User: The target is heme oxygenase (staphylobilin-producing) 1 from Lysinibacillus.

Target sequence: MITVTNRFLLKKGFAHKMAPLFTTDKTLLNWEGFHKVEVNICSEPENHDEMNVMMFWDTIEQFEAWRESDDFIKLHRRERIANKENSESSPIISNRIVISEIAASLVK

Starting antibody Fv, with heavy chain (HC) and light chain (LC) each numbered sequentially: VH: EVKLLESGPGLVAPSESLSITCTISGFNMEAAEMSWIRQPPGKGLEWLGVIWPDGNTDFNSLFKSRLSITRDNSKSQVFLEMDSLQTDDTAMYYCAKELVTGIIYYWGQGTSVTVSS VL: EIVMTQSPKFMSTSIGDRVNITCKATQNVGRSVTWYQQKPGQSPQALIFLASMRATGVPARFTGSGSGTDFTLTINNVKSEDLADYFCLQHTQLPYTFGSGTKLEIK

Predicted starting complex, target first:
């Protein structure tokens, strides 16, 4: 099992507004190998918010199949068009994708 | 299932151009990062370049002046063109699909190109 | 450009042995290393990605380790089908660069 985490730096004050957007796509529940997505927020820095969108998948191949799907591309295209119409208002400063192996886990 | 198949000319005369077509299936081209790699006979692998989903390209500087990589998403095809071929351009040419961030993961079977008169 | 120094260039081993193949990067590449197997007459196939993650269908006797600049591919209990060339690749930055390769022969 792996995690795929998109680490966002956001303009201050936007993390809590944006976080729910990453858990609204119910089509994810139908994808083989998908387990969950969690969104973590750190608002401690004064001049930005940090937000991590962490996905849990069985394999990288299953994640990649979803990332390249029509479902994902159509959603991403709509977001690009909306952001272009409000280009100077984008809350995203930067993002970076990190892939990790789950080496150990303790669950109640 | 992901499949990649290269199709090229086989034999090219010195100083002429090479054109190779990679036909793909089993994934959506609109999101795909595609690399080209070659392997001279009995030698190691050389990364030639990548085409990104937006159509932008990056090339190995050794080949940059001679290379073009293009894509046609409607045909599920990626194209490699190389100009001014010499005998040391003789190699097996591969297209490959990257996973996220440069993981060259799915490879085609390759197409052999010989540069000879 | 990051140079990947791979060793050994050639190794002759026996069935059942343990084999280590190393790659050293000229600068820190984190875990952005993929290992490939190329059997005679075949295209390369991914074995290990992100230094230590096994590709689907790869036997557990193949393991990868390392981070930063030093990386190792280990083949435990070598089998006759492991006759191949092995390559590392760094993909932390462009241009992506391969190690020069290791030819593994079985006695």
């Amino acid at each position: 099992m792996i995690t795929v985490t998109n680490r966002f730096l956001l303009k201050k004050g936007f993390a809590h507004k944006m976080a729910p957007l990453f858990t609204t796509d119910k089509t994810l529940l139908n994808w083989e190998g998908f387990h969950k997505v969690e969104v973590n927020i750190c608002s401690e820095p004064e001049n930005h918010d940090e937000m991590n969108v962490m996905m849990f998948w069985d394999t990288i191949e299953q994640f990649e199949a979803w990332r390249e799907s029509d479902d994902f591309i159509k959603l991403h295209r709509r977001e690009r068009i909306a952001n272009k119409e409000n280009s100077e208002s984008s809350p995203i400063i930067s993002n970076r994708i990190v892939i990790s192996e789950i080496a150990a886990s303790l669950v109640k | 299932e992901v499949k990649l198949l290269e199709s090229g000319p086989g034999l090219v005369a010195p100083s002429e151009s090479l054109s190779i077509t990679c036909t793909i299936s089993g994934f959506n081209m609109e999101a795909a990062e595609m690399s080209w790699i070659r392997q001279p006979p009995g030698k190691g692998l050389e990364w030639l370049g990548v085409i990104w989903p937006d159509g932008n390209t990056d090339f190995n500087s050794l080949f940059k002046s001679r290379l073009s990589i293009t894509r046609d998403n409607s045909k599920s095809q990626v194209f490699l063109e190389m100009d001014s071929l010499q005998t040391d351009d003789t190699a097996m040419y591969y297209c490959a699909k990257e996973l996220v961030t440069g993981i060259i993961y799915y490879w085609g079977q390759g197409t052999s190109v010989t540069v000879s008169s | 450009e990051i140079v990947m120094t791979q060793s050994p260039k050639f190794m002759s081993t026996s069935i059942g042995d343990r084999v280590n193949i190393t790659c050293k990067a000229t600068q820190n590449v984190g875990r952005s290393v993929t290992w490939y197997q190329q059997k005679p007459g075949q295209s390369p196939q991914a074995l290990i990605f992100l230094a230590s993650m096994r590709a689907t269908g790869v036997p557990a006797r193949f393991t990868g380790s390392g981070s930063g600049t030093d990386f190792t591919l280990t083949i435990n209990n070598v089998k006759s089908e492991d006759l191949a060339d092995y390559f590392c690749l760094q993909h932390t930055q462009l241009p992506y660069t391969f190690g020069s390769g290791t030819k593994l022969e079985i006695k």

All structures and outcomes here are computed predictions, not measurements. The starting design has no reliable pose to read contacts from, so what does HC A31->G in CDR-H1 do?

Expert: Predicted affinity is about the same. Removing the methyl group leaves the pose unresolved, and the parent stays.

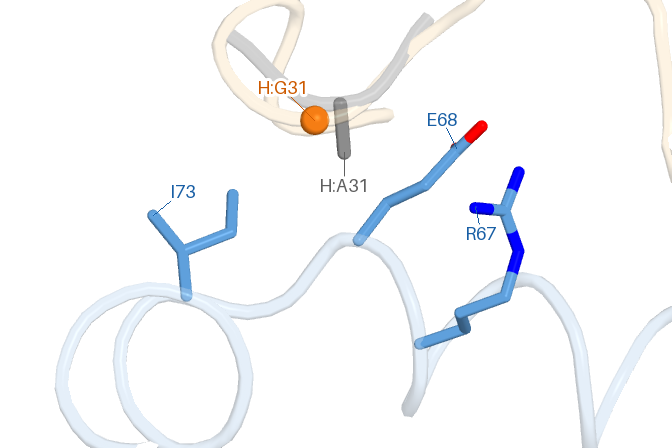
HC A31->G near target R67, E68 and I73, with the old side chain gray, the new one orange and target residues blue. Here and below, any dashes link polar atoms that lie close in one sampled model; a bond that most other predictions lack is treated as absent in the text.

User: What about HC L99->F in CDR-H3, where the leucine's contacts are likewise unknown?

Expert: This mutant is predicted to bind more tightly and becomes the parent. A credible pose appears, with F99 against target I60, E61 and E64. The broad ring probably anchors the loop on this helix, covering the isoleucine and the nonpolar stems of the glutamates.

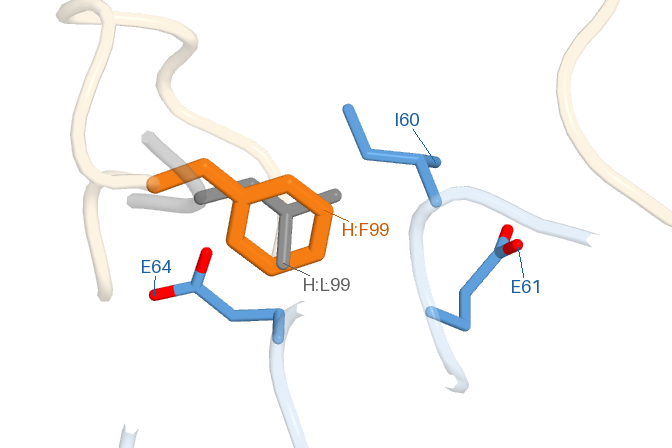
HC L99->F with target I60, E61 and E64.

User: HC E30 touches target I73 and forms a salt bridge with target R77. How does E30->Q fare?

Expert: It ranks about level and is not kept. Q30 makes no lasting contact, while HC N28 shifts from target I73 to E68. The salt bridge seems dispensable, or the shift compensates.

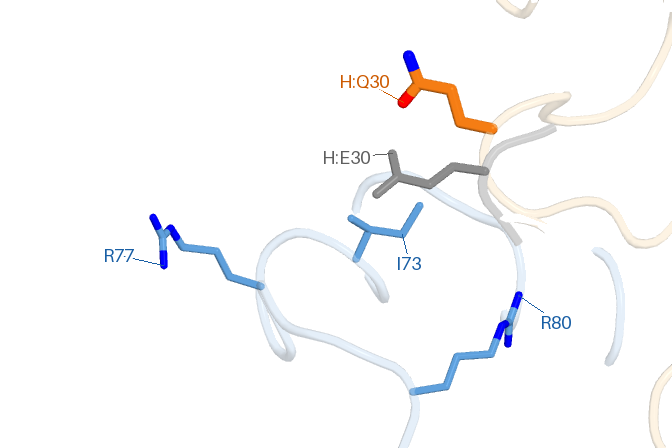
HC E30->Q with target I73, R77 and R80.

User: Next is HC A31->I + HC Y105->G. A31 touches target E68 and I73, and its backbone hydrogen-bonds to target R67. Y105 rests on target E61 and hydrogen-bonds to it.

Expert: Predicted affinity hardly moves, so the parent stays. I31 loses the backbone bond but reaches target H76. G105 lets go of target E61, which LC F49 now touches. Gains and losses may cancel.

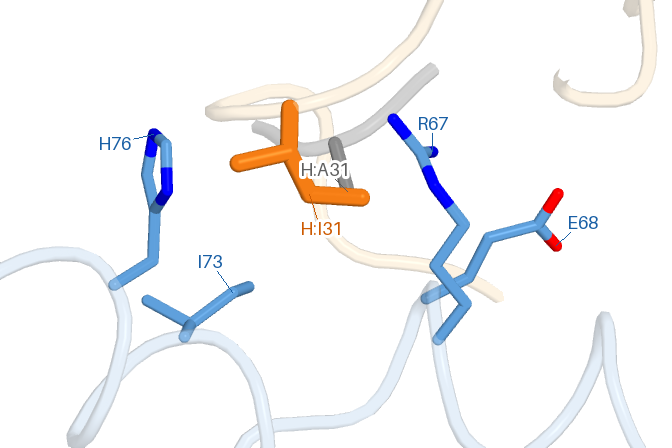
HC A31->I with target R67, E68, I73 and H76.

User: HC F99 covers target I60, E61 and E64. What happens with F99->M?

Expert: The mutant is expected to be a much weaker binder, with no dependable pose. Methionine and leucine are both hydrophobic, yet neither secures a pose, suggesting that the flat, rigid ring matters. F99 stays.

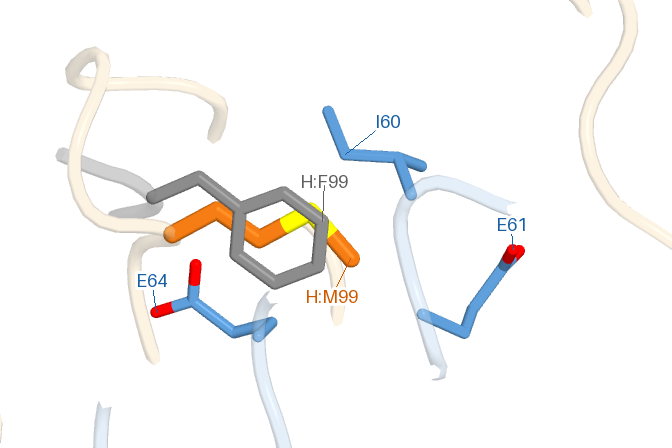
HC F99->M with target I60, E61 and E64.

User: And HC K97->A? This CDR-H3 lysine lies against target E68 and forms a salt bridge with it.

Expert: It ranks far lower, so K97 stays. The model can no longer place the antibody reliably. Alanine lacks both the reach and the positive charge that probably suit this acidic helix.

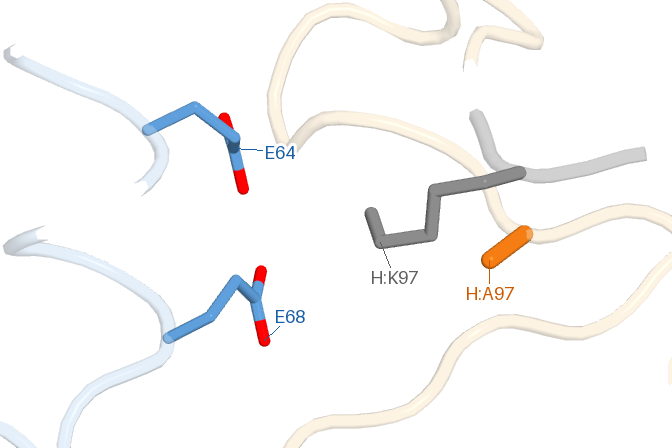
HC K97->A with target E64 and E68.

User: What does HC A31->G do in the F99 parent, where A31 touches target E68 and I73 and bonds to R67 through its backbone?

Expert: Here predicted affinity is higher, and G31 is carried forward. It only grazes target E68 and I73, while HC N28 gains a hydrogen bond to the backbone of target E68. Glycine may let the loop settle differently, though E30->Q gives a similar shift without benefit. Its value apparently depends on F99 establishing a pose.

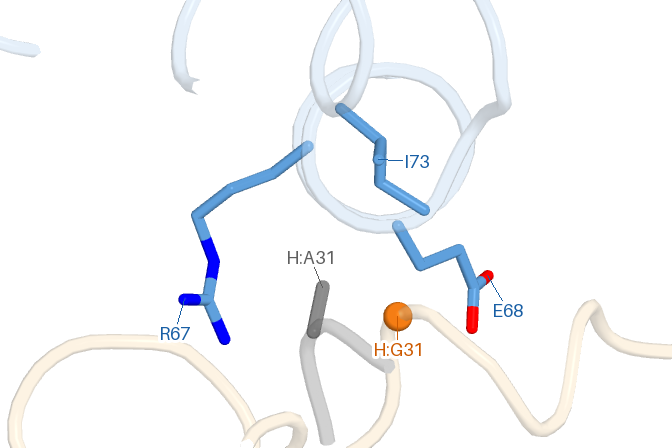
HC A31->G with target R67, E68 and I73.

User: Now HC E30->M + LC F49->M. E30 touches target I73 and sits near the like-charged D70; framework residue F49 rests on target I60.

Expert: The pair is predicted to bind more weakly and is dropped. M49 still meets target I60, but M30 only brushes I73. HC N28 loses target E68, and HC Y105 loses target I60. Those losses may explain it, but neither mutation can be singled out.

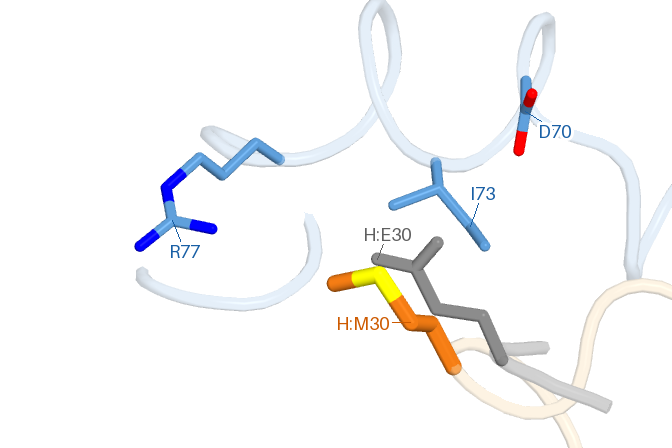
HC E30->M with target D70, I73 and R77.

User: HC T101 contacts target I97, and LC L50 contacts target I99. What about HC T101->F + LC L50->F?

Expert: Predicted affinity is much lower, and the parent stays. Each ring keeps its predecessor's partner, but HC V100 loses target I97. One or both rings may be too bulky against this strand.

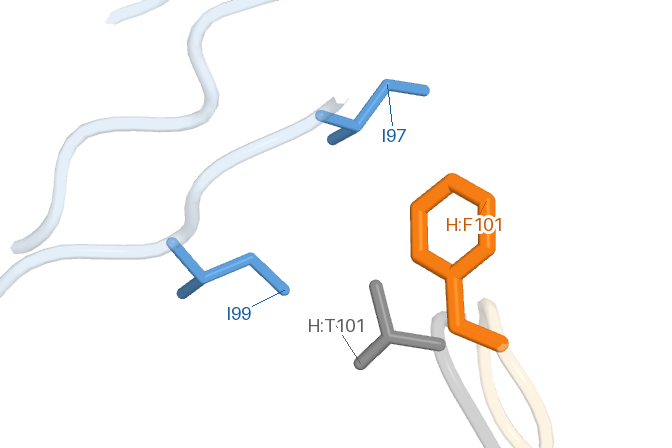
HC T101->F with target I97 and I99.

User: HC E98 only skims target E64 and R67. How does E98->Q do?

Expert: It ranks lower and is discarded. Q98 has no persistent contact, and HC N28 moves from target E68 to I73. The glutamate may help indirectly by holding the loops in position.

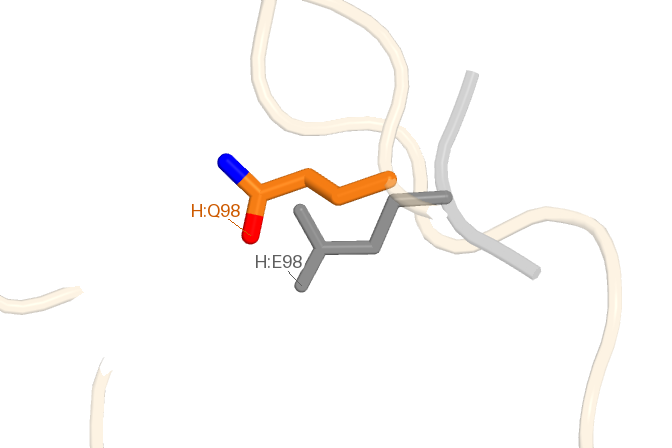
HC E98->Q, with no target residue close enough to draw.

User: And HC E33->Q? E33 forms a salt bridge with target R67 but is also near target E64.

Expert: A weaker binder is expected, so E33 stays. Q33 loses hold of the target, and HC Y105 slips off target I60. Attraction to the arginine apparently outweighs repulsion from the glutamate.

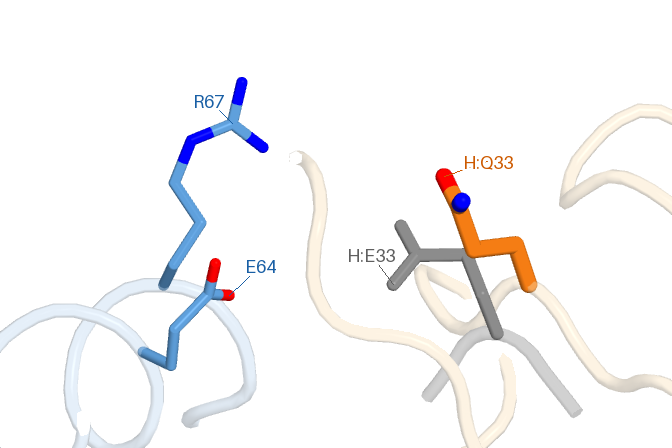
HC E33->Q with target E64 and R67.

User: Next is HC A32->S + HC T101->L. A32 is in faint contact with target E68, and T101 touches target I97.

Expert: This mutant is predicted to bind more tightly and becomes the parent. S32 remains marginal, L101 spans target I97 and I99, and HC K97 gains contact with target E64. Leucine plausibly suits the two isoleucines better than polar threonine, though the serine may also contribute.

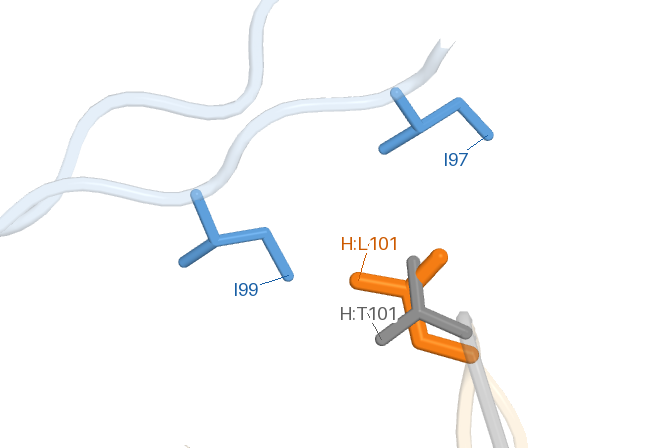
HC T101->L with target I97 and I99.

User: What about HC E30->R + LC G30->D? HC E30 is near target D70, and LC G30 has no regular partner.

Expert: The mutant ranks lower and is not kept. HC R30 forms a salt bridge with target D70, while LC D30 makes no lasting contact. The contacts do not explain the decline.

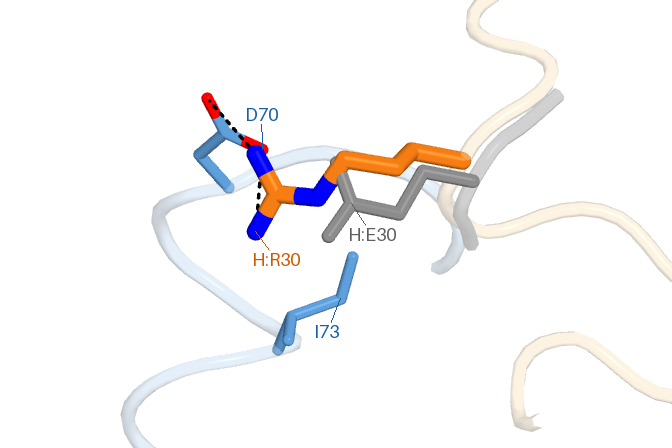
HC E30->R with target D70 and I73.

User: And HC E30->R + HC W52->D? E30 again neighbors target D70, and W52 in CDR-H2 has no stable contact.

Expert: Predicted affinity is essentially unchanged, so the parent stays. R30 pairs with target D70 and touches I73. D52 finds no partner, but nearby HC D54 gains a salt bridge with target R80. The extra charge pairs bring no net gain.

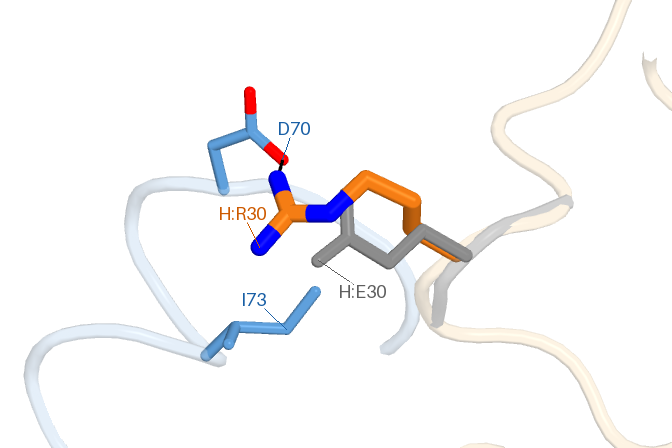
HC E30->R with target D70 and I73.

User: HC Y105 lies on target I60 and E61 and hydrogen-bonds to E61. What does Y105->F do?

Expert: It is predicted to bind far more weakly, and no trustworthy pose remains. Y105 stays. The lost hydroxyl bond is the obvious suspect, but glycine here is tolerated alongside HC A31->I in an earlier parent. Perhaps a ring beside the acid needs its hydroxyl, or the background matters.

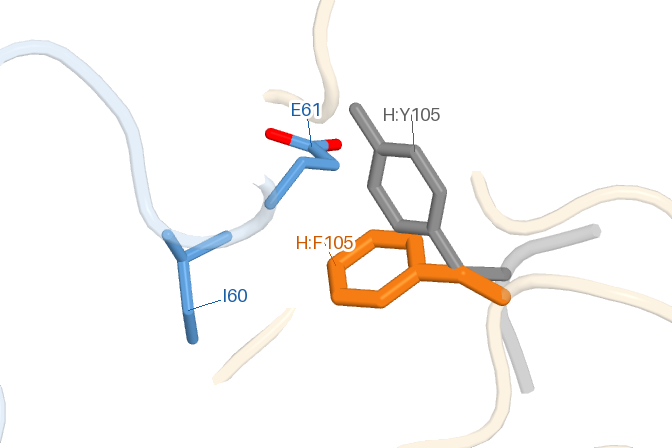
HC Y105->F with target I60 and E61.

User: How about HC N56->D in CDR-H2, where N56 has no consistent target contact?

Expert: The ranking is about the same, and the mutation is left out. D56 also lacks a partner, so its charge probably has little to act on.

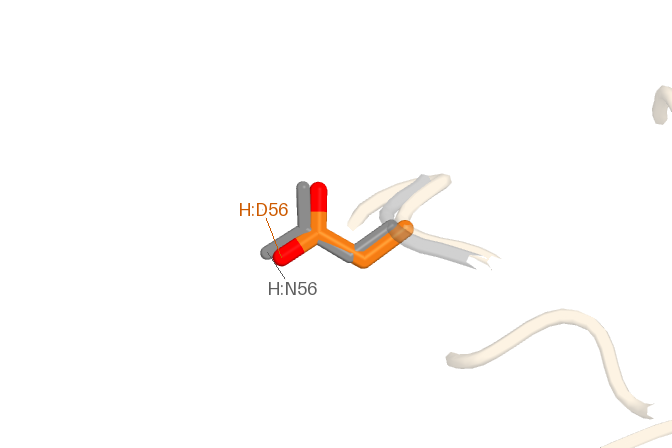
HC N56->D, with no target residue near enough to show.

User: HC V100 nestles against target F63, R67 and I97, with a backbone hydrogen bond to target E64. What about V100->E?

Expert: Predicted affinity is lower, so V100 stays. E100 keeps those contacts, reaches target I99 and adds a salt bridge with R67, but HC N28 and K97 each lose a contact. Stripping water from a carboxylate in this largely hydrophobic spot probably costs more than the bridge returns.

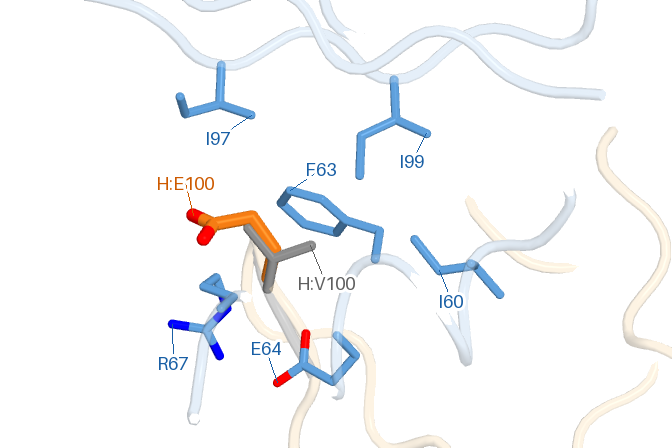
HC V100->E with target I60, F63, E64, R67, I97 and I99.

User: What does HC E30->R do alone, replacing the acid near target D70?

Expert: It is expected to be a weaker binder and is dropped. R30 bridges to target D70, but HC K97 loses its packing against target E64. In hindsight, arginine could account for the decline seen with LC G30->D, while HC W52->D seems to offset it.

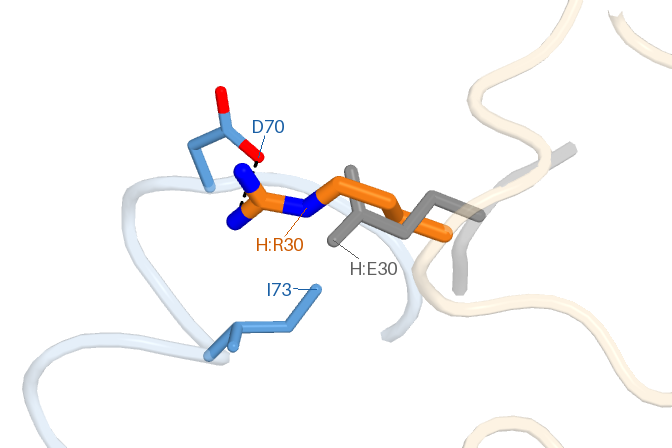
HC E30->R with target D70 and I73.

User: Which design is best overall, and what does this target want?

Expert: The best carries HC A31->G + A32->S + L99->F + T101->L. It ranks far higher than the start, with moderate confidence in its modelled interface.

Final sequence: VH: EVKLLESGPGLVAPSESLSITCTISGFNMEGSEMSWIRQPPGKGLEWLGVIWPDGNTDFNSLFKSRLSITRDNSKSQVFLEMDSLQTDDTAMYYCAKEFVLGIIYYWGQGTSVTVSS VL: EIVMTQSPKFMSTSIGDRVNITCKATQNVGRSVTWYQQKPGQSPQALIFLASMRATGVPARFTGSGSGTDFTLTINNVKSEDLADYFCLQHTQLPYTFGSGTKLEIK

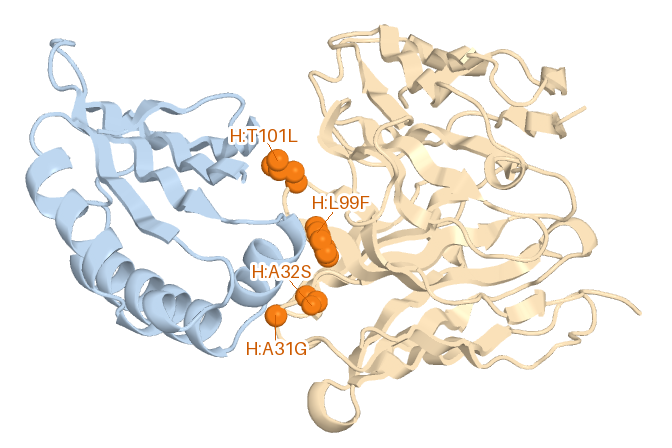
The final complex, with the target pale blue, the binder pale orange and side chains that differ from the start as orange spheres.

The predictions favor an interface centered on CDR-H3. On the helical face, they favor an aromatic ring at HC 99 over target I60, E61 and E64, a positive HC K97 pairing with target E64 and E68, and HC Y105 bonding to target E61. Compact, nonpolar HC V100 suits target F63 and I97, and HC L101, introduced with S32, covers target I97 and I99.

Around this core, they favor glycine at HC 31, an acid at HC 33 for target R67, and keeping HC E98. HC N28 bonds to target E68 and D70, while LC F49, L50 and M53 add nonpolar contact with target I60, I99 and I2, respectively.

The predictions disfavor leucine or methionine at HC 99, alanine at HC 97, phenylalanine at HC 105, and paired phenylalanines at HC 101 and LC 50. They also argue against chasing salt bridges: HC E100 and HC R30 each make one, yet each alone lowers predicted affinity.